Q: The target is a DUF29 domain-containing protein from Cyanobacteriota.

Target sequence: MEPQVQAKSTSLYNADYQLWLEHTVAQLKAQDFSNLDLENLIEEIASLGKSDKRAILSYLLRLCEHLLKLKYWESERELCFRNWILEVNNFRSEIELILKDSPSLKPFLSETFLASYQKARKNMLKAIELPSDFIPQEPEFTLEQALDEDWLPPGNQQGGSD

Starting minibinder: SRRMSYREAKRLLRDSGEKFLDFYEEGKKGNLDLDAMYKMLEHFAKMYLLLRKNDGKETVDVDKMMSLVNSFDDVLADWERRNN

Predicted complex (target, then binder):
Amino acid sequence: MEPQVQAKSTSLYNADYQLWLEHTVAQLKAQDFSNLDLENLIEEIASLGKSDKRAILSYLLRLCEHLLKLKYWESERELCFRNWILEVNNFRSEIELILKDSPSLKPFLSETFLASYQKARKNMLKAIELPSDFIPQEPEFTLEQALDEDWLPPGNQQGGSD
Amino acid sequence: SRRMSYREAKRLLRDSGEKFLDFYEEGKKGNLDLDAMYKMLEHFAKMYLLLRKNDGKETVDVDKMMSLVNSFDDVLADWERRNN
């Protein structure tokens, strides 16, 4: 029986991640559970979902900001309208890709929509130097409208007749 | 010889991770099934190692990845059947 390399699993996680992972797999194969770094293993599993949550939140925040730019930043509209539309399309596509890969994030996105809107509103009020009552505290659009690639805030639709 | 995209393999890993976390959190409310937990963790860790070996490559071995995913799912399904 060959002795295994005896590394302290918790300190190894921080010192040499690849070796930690290989050691962890070996421990599981050998049913050596008493020395298993369970806490860091659970955190690694959670981190896979956490990075997606951070990405989707970032895109949602930026989407809300740009929808608010389209509705409320009239002084920059003529120069920036096309770029704002391109950014909205990009953020929608990125959110859709994440949701296609991870449908379980849809409830998370719904739960965070109001908070993301509020942050976007605060950022836009500061950026445009508007009084706080110029942008409503509650969204005038739903998450479904925000994510709808055919929807824009009123007054922004290209060729929009009806 | 059959290959899946790295992106698709990463999605399968993430889906397995989410299933494990749901299992783990539910088990903590009562009696955590340690045998099922460690079996799922072994298959998950092997999936994770397989992806790290293929980081920067375009594809992953379908047979290896699906074998691990299916083994993980079988452990979870057996636990669910026993704990209805």
């Amino acid at each position: 029986m060959e002795p295994q390399v005896q590394a302290k699993s918790t300190s190894l996680y921080n010192a040499d991640y690849q070796l930690w992972l290989e050691h962890t797999v070996a421990q599981l194969k050998a049913q050596d559970f008493s020395n298993l770094d369970l806490e860091n293993l659970i955190e690694e599993i959670a981190s896979l979902g956490k990075s997606d949550k951070r990405a989707i939140l970032s895109y949602l925040l930026r989407l809300c900001e740009h929808l608010l730019k389209l509705k409320y930043w009239e002084s920059e509209r003529e120069l920036c309208f096309r770029n704002w539309i391109l950014e909205v399309n990009n953020f929608r596509s990125e959110i859709e890709l994440i949701l296609k890969d991870s449908p379980s994030l849809k409830p998370f996105l719904s739960e965070t929509f109001l908070a993301s809107y509020q942050k976007a509103r605060k950022n836009m009020l500061k950026a445009i130097e508007l009084p706080s009552d110029f942008i409503p505290q509650e969204p005038e659009f739903t998450l479904e409208q925000a994510l709808d690639e055919d929807w824009l805030p009123p007054g922004n639709q290209q060729g929009g007749s009806d | 010889s059959r290959r899946m995209s790295y992106r698709e393999a990463k999605r399968l890993l993430r889906d397995s991770g989410e299933k494990f976390l749901d299992f783990y959190e539910e088990g903590k409310k009562g009696n955590l099934d340690l045998d099922a937990m460690y079996k799922m963790l072994e298959h998950f860790a092997k999936m994770y190692l397989l992806l790290r070996k293929n980081d920067g490559k375009e594809t992953v071995d379908v047979d290896k990845m699906m074998s691990l995913v299916n083994s993980f799912d079988d452990v979870l399904a057996d636990w669910e059947r026993r704990n209805n």

A: All structures and changes in binding here are computed, not measured.

Q: What does R52H do in the binder's second helix?

A: R52 lies against target Y17 and L21 and hydrogen-bonds to Q18. The mutant is about as good a predicted binder, so the parent sequence stays. Histidine keeps only the contact with target L21, suggesting that arginine's other interactions add little.

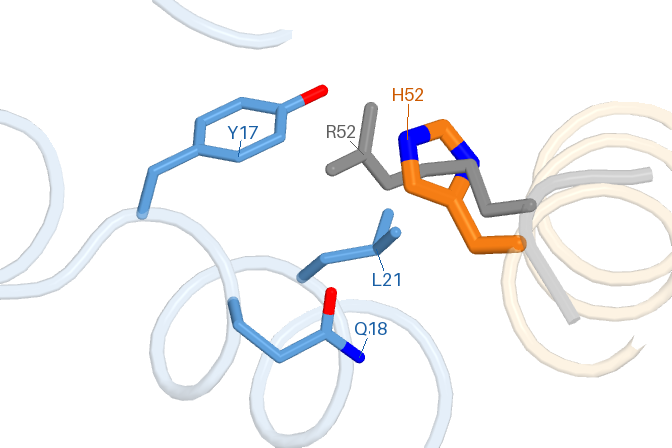
R52H beside target Y17, Q18 and L21, with the old side chain gray, the new one orange and target residues blue. The close-ups each come from a single predicted structure, whose polar contacts are dashed; the text follows the consensus of the predictions, so the two can differ.

Q: What about R14H with L49K?

A: R14, in helix 1, touches target L48 and forms salt bridges with D52 and D101. Binder L49, in helix 2, meets target L21 and V25. This mutant is a far poorer predicted binder. It has no reliable modelled placement. Lost salt bridges or a charge on a hydrophobic patch could each be responsible.

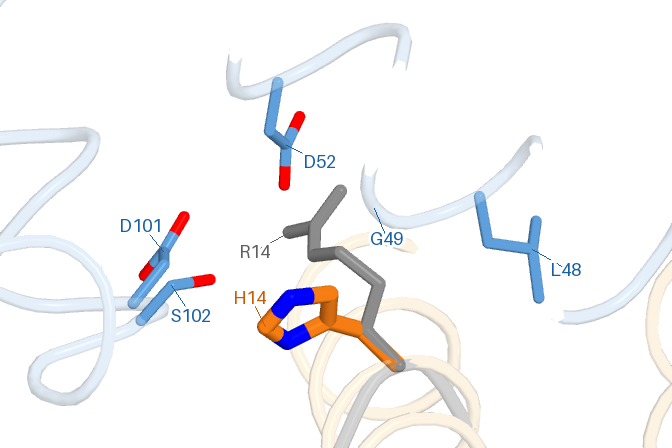
R14H, laid onto the parent's pose, near target L48, D52 and D101.

Q: And L49N alone?

A: Replacing that same leucine against target L21 and V25 gives a poorer predicted binder. Its position on the target is uncertain, but a polar amide probably suits those hydrophobic side chains badly.

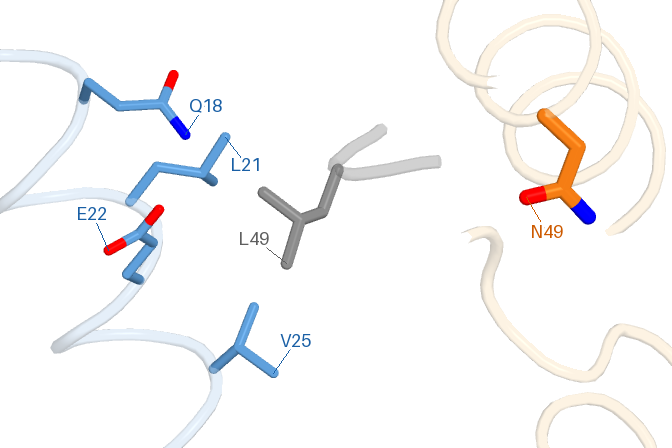
L49N, laid onto the parent's pose, near target L21 and V25.

Q: How does F44L fare together with R52H?

A: F44, in helix 2, contacts target I45 and L48, while binder R52 meets target Y17, Q18 and L21. The mutant is a far better predicted binder and becomes the parent sequence. L44 touches only target I45, and H52 rests against all three of arginine's partners. Elsewhere, binder R7 reaches target L97, binder K46 reaches target V25, and binder Y48 hydrogen-bonds to the backbone of target E44. Since R52H alone changes little, F44L probably drives the gain, by itself or in combination, perhaps by letting the helix settle more comfortably.

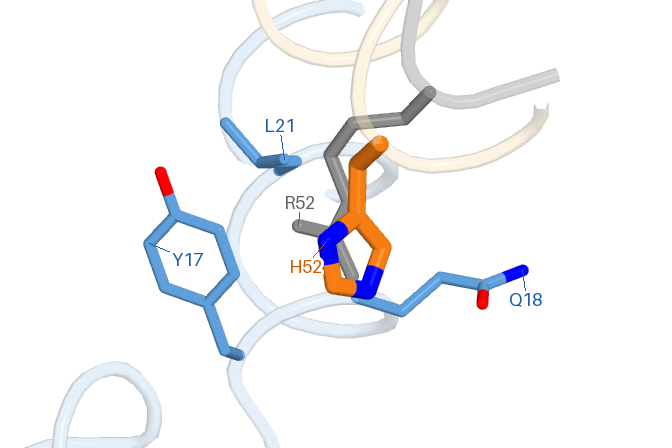
R52H beside target Y17, Q18 and L21.

Q: What happens with L21S in the binder?

A: This helix 1 leucine covers target I45 and A46. With serine, the design is a much poorer predicted binder. No dependable pose emerges; serine is probably too small and polar to cover that patch.

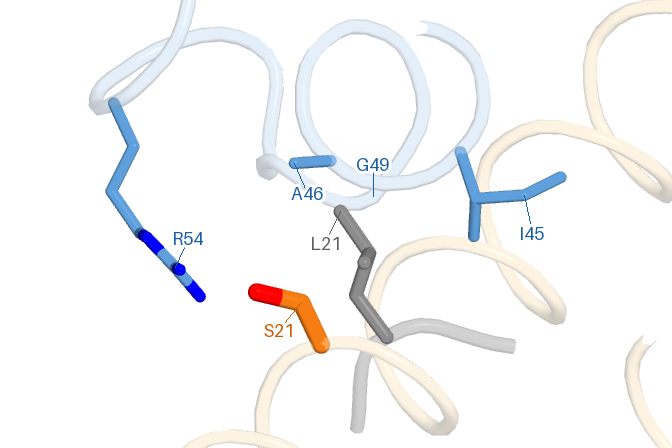
Binder L21S near target I45, A46 and G49.

Q: And R14D?

A: In the current parent sequence, R14 touches target L48 and forms a salt bridge with D52. The result is a far poorer predicted binder. Aspartate sits close to target D52, so repulsion likely replaces attraction.

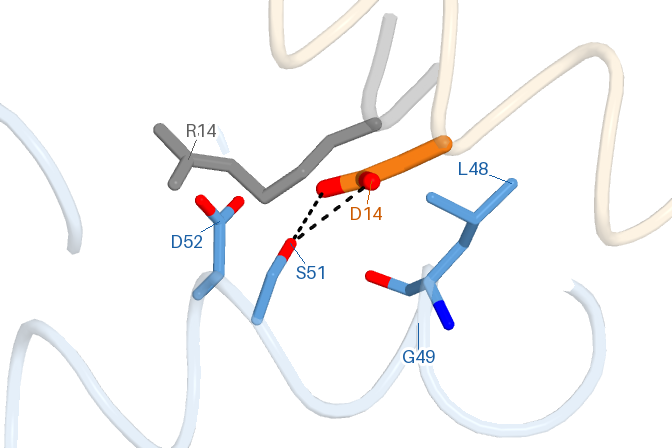
R14D near target L48 and D52.

Q: What does Y38F do?

A: Y38, in helix 2, leans on target F33 and L36. Here the mutant is a far poorer predicted binder. It cannot be placed with confidence, and the contacts do not explain such a cost for removing a hydroxyl.

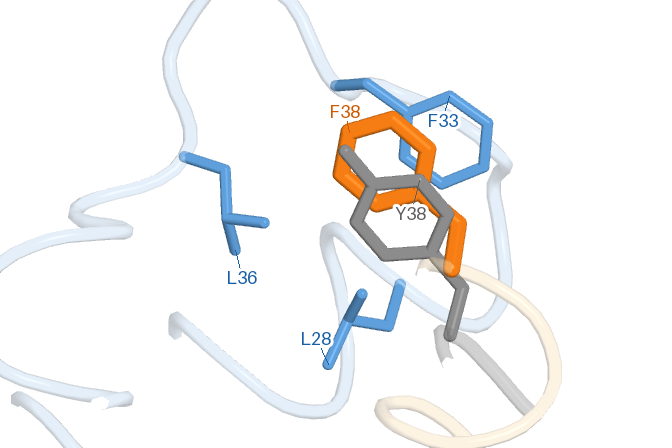
Y38F near target L28, F33 and L36.

Q: How about D55R?

A: D55 sits in a binder loop, with no consistent target contact. Arginine makes a better predicted binder, and this becomes the parent sequence. R55 only grazes target Q18, which hardly explains the gain. Removing a negative charge near an acidic target may help.

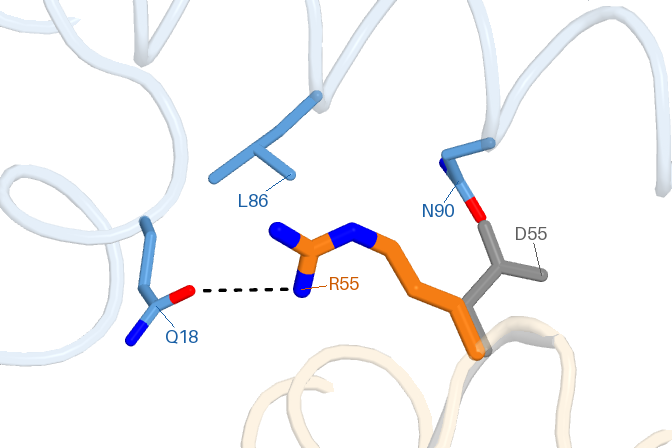
D55R near target Q18, L86 and N90, with the old binder laid onto the new pose.

Q: What comes of L13Y with Y24W?

A: Both are in helix 1, where L13 meets target L48 and Y24 meets target I42. The pair yields a much poorer predicted binder. Its placement is unresolved. Larger rings may crowd the interface, but neither mutation can be singled out.

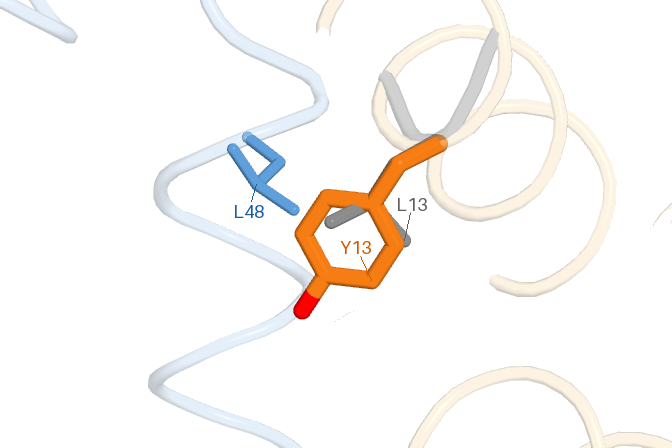
L13Y, laid onto the parent's pose, beside target L48.

Q: And R14F?

A: This replaces the arginine that contacts target L48 and pairs with D52. The mutant is a poorer predicted binder. Phenylalanine lies against target L48 and G49 but cannot form a salt bridge. Together with the histidine and aspartate mutants, this suggests that positive charge matters here.

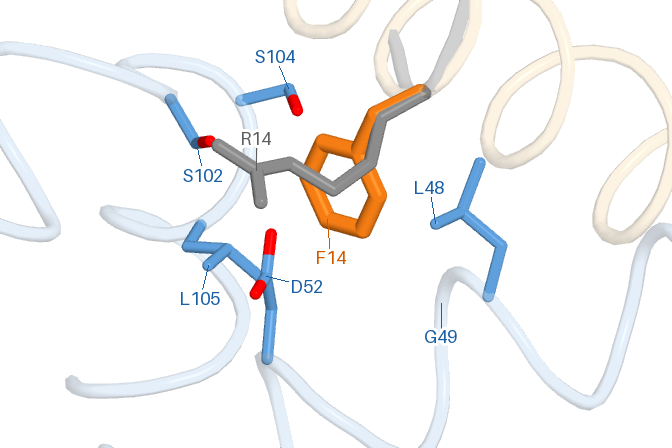
R14F near target L48, G49 and D52, with the old binder laid onto the new pose.

Q: What does R55Y change?

A: The loop arginine just brushes target Q18. Tyrosine gives a comparable predicted binder, and the parent sequence keeps R55. Y55 has no steady partner, which supports the idea that losing aspartate matters more than gaining arginine.

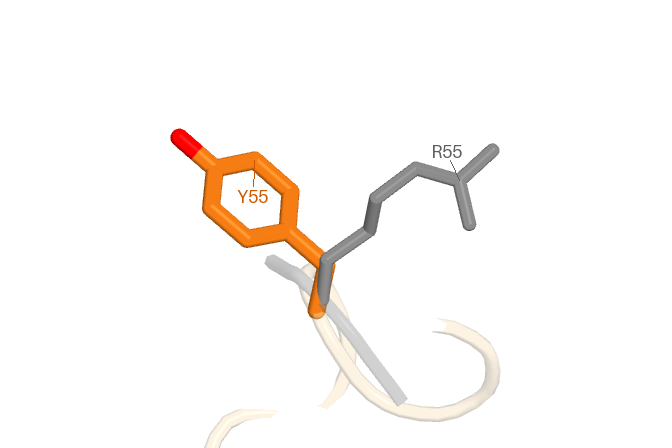
R55Y, with the old binder laid onto the new pose and no target residue close enough to draw.

Q: What about binder L41W with K53S?

A: In helix 2, L41 nestles against target L28 and L41, while binder K53 skims target Q18 and E22. A far poorer predicted binder results. No trustworthy pose is found. Tryptophan may overfill the leucine's space, though the two mutations are not separated.

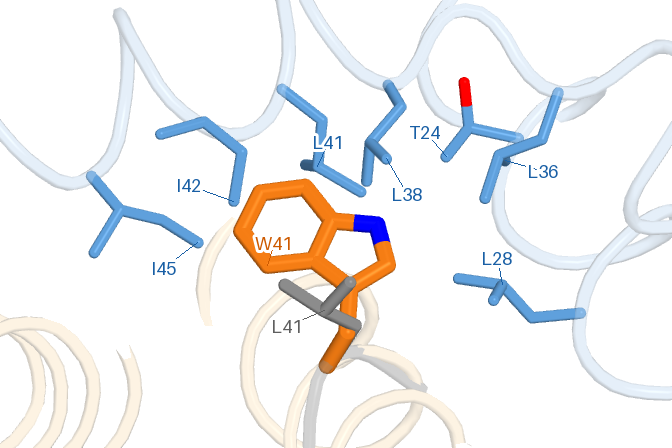
Binder L41W, laid onto the parent's pose, near target L28, L38, L41 and I45.

Q: And R7F?

A: R7, in helix 1, rests against target D101. The mutant is neither a better nor a poorer predicted binder, so R7 stays. Phenylalanine scarcely reaches target D101, suggesting that this contact contributes little.

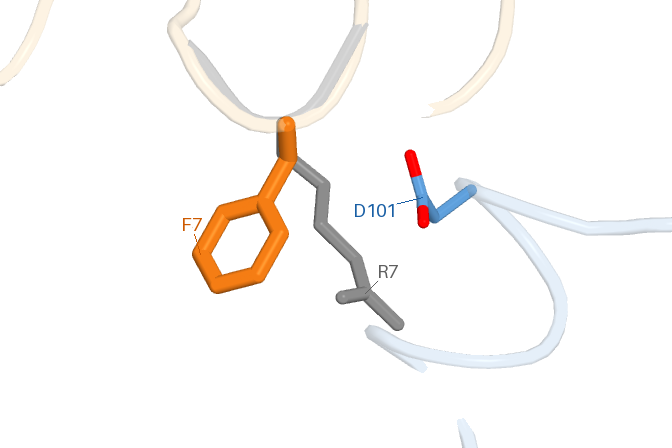
R7F near target D101, with the old binder laid onto the new pose.

Q: How do L13W and Y48M fare together?

A: Binder L13 touches target L48. Binder Y48, in helix 2, contacts target L21, E44 and L48 and hydrogen-bonds to the backbone of E44 and I45. The mutant is a similar predicted binder and is not carried forward. W13 spans target I45 and L48, M48 meets target L21, L41 and E44, and binder H52 loses target L21. Either both mutations are tolerated or their effects cancel.

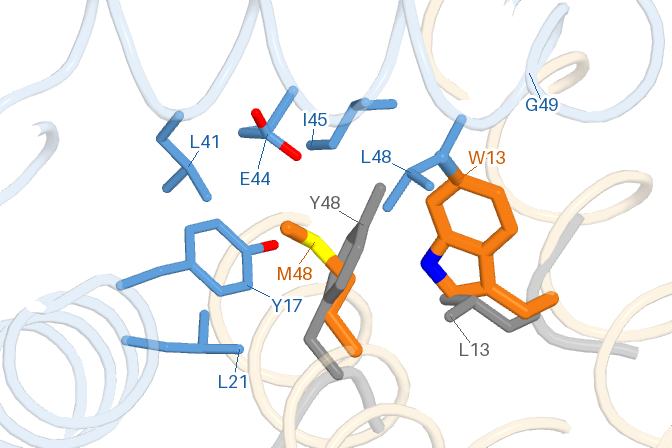
Y48M and L13W near target L21, L41, E44, I45 and L48.

Q: What does Y38F do in the current parent sequence?

A: Y38 still lies against target F33 and L36. This time the mutant is an about equally good predicted binder, and tyrosine stays. Phenylalanine keeps both contacts, so the hydroxyl seems dispensable here. The two parent sequences differ only by D55R, and the contacts do not explain the disagreement, so neither outcome should be generalized.

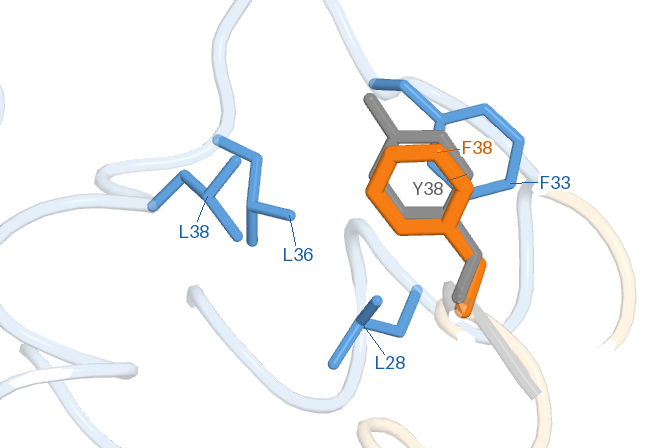
Y38F near target L28, F33, L36 and L38.

Q: What about F20W with L44V?

A: F20, in helix 1, covers target I42 and I45, and binder L44 also touches target I45. As a predicted binder, the mutant is level with the parent sequence, which stays. Both new residues keep those contacts. Binder W20 and Y24 also reach target L38, while binder L21 loses target I45, so gains and losses may balance.

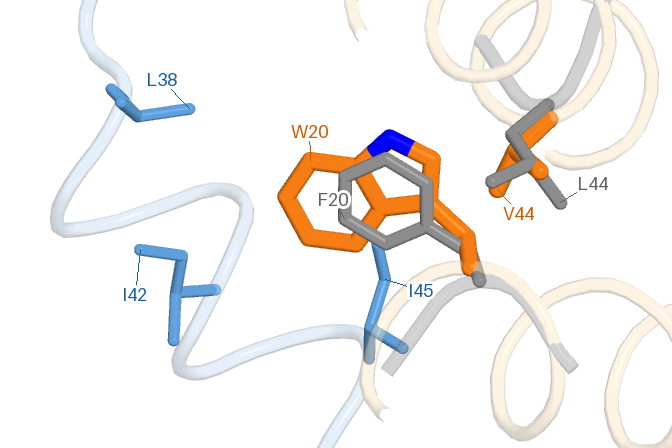
F20W and L44V near target L38, I42 and I45, with the old binder laid onto the new pose.

Q: And R7D with Y38I?

A: R7 contacts target D101, and Y38 contacts target F33 and L36. This is a much poorer predicted binder. Its binding geometry is uncertain. Aspartate may repel target D101, or branched isoleucine may fit badly where a flat ring sits, or both.

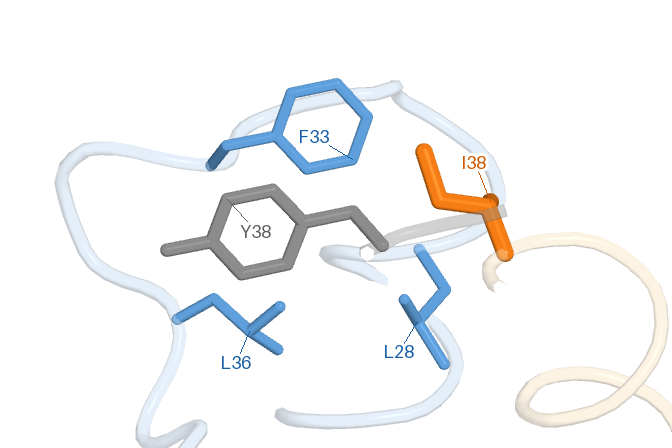
Y38I near target L28, F33 and L36.

Q: What does Y48L do?

A: Binder Y48 touches target L21, E44 and L48, with hydrogen bonds to the backbone of E44 and I45. The mutant is a better predicted binder and becomes the parent sequence. Leucine sits against target L21 and L48 without those hydrogen bonds. A compact hydrophobic side chain probably suits this spot, consistent with methionine being tolerated alongside L13W.

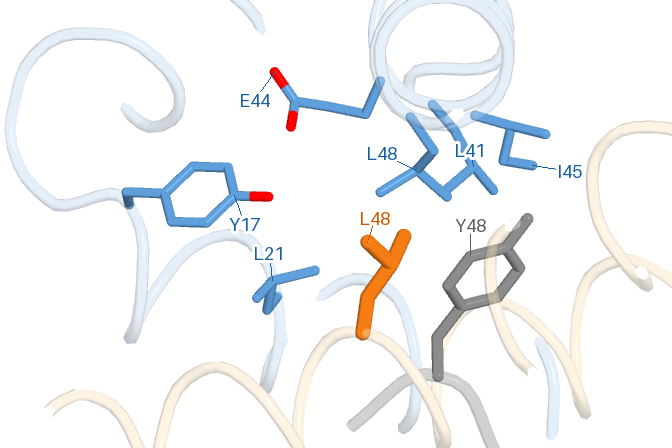
Binder Y48L near target L21, E44, I45 and L48.

Q: Which design is best overall?

A: The one carrying F44L, Y48L, R52H and D55R. It is a far better predicted binder than the start, with a confidently modelled interface.

Its sequence: SRRMSYREAKRLLRDSGEKFLDFYEEGKKGNLDLDAMYKMLEHLAKMLLLLHKNRGKETVDVDKMMSLVNSFDDVLADWERRNN

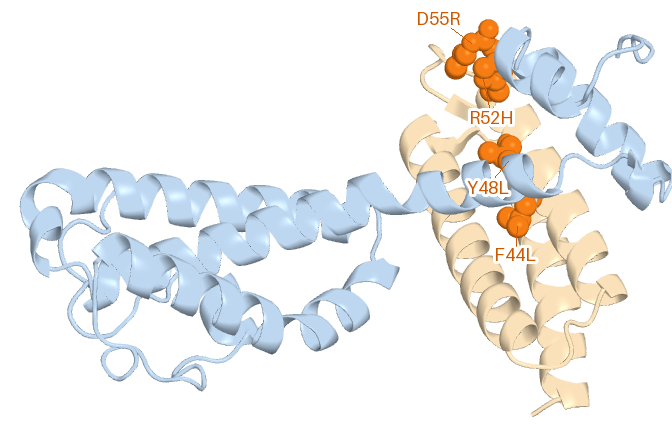
The final complex, with the target pale blue, the binder pale orange and side chains that differ from the start as orange spheres.

Q: What does this target want from a binder?

A: The predictions favor two helices laying well-sized hydrophobic side chains along the target's helical face. Leucine suits binder position 21 against target I45 and A46, position 41 against target L28 and L41, position 44 against target I45, and positions 48 and 49 around target L21. At 44 and 48, leucine appears preferable to the starting aromatics, whereas a ring seems safest at 38, beside target F33 and L36.

They also favor arginine at binder position 14, paired with target D52, and arginine or tyrosine over aspartate at 55. Binder positions 7 and 52 allow some variation, and 13 and 20 accept tryptophan in the pairs tried. The predictions argue against polar residues at binder 21 or 49 and against losing or reversing the charge at 14. Extra bulk at binder 24 or 41 also looks risky, though that evidence comes only from double mutants.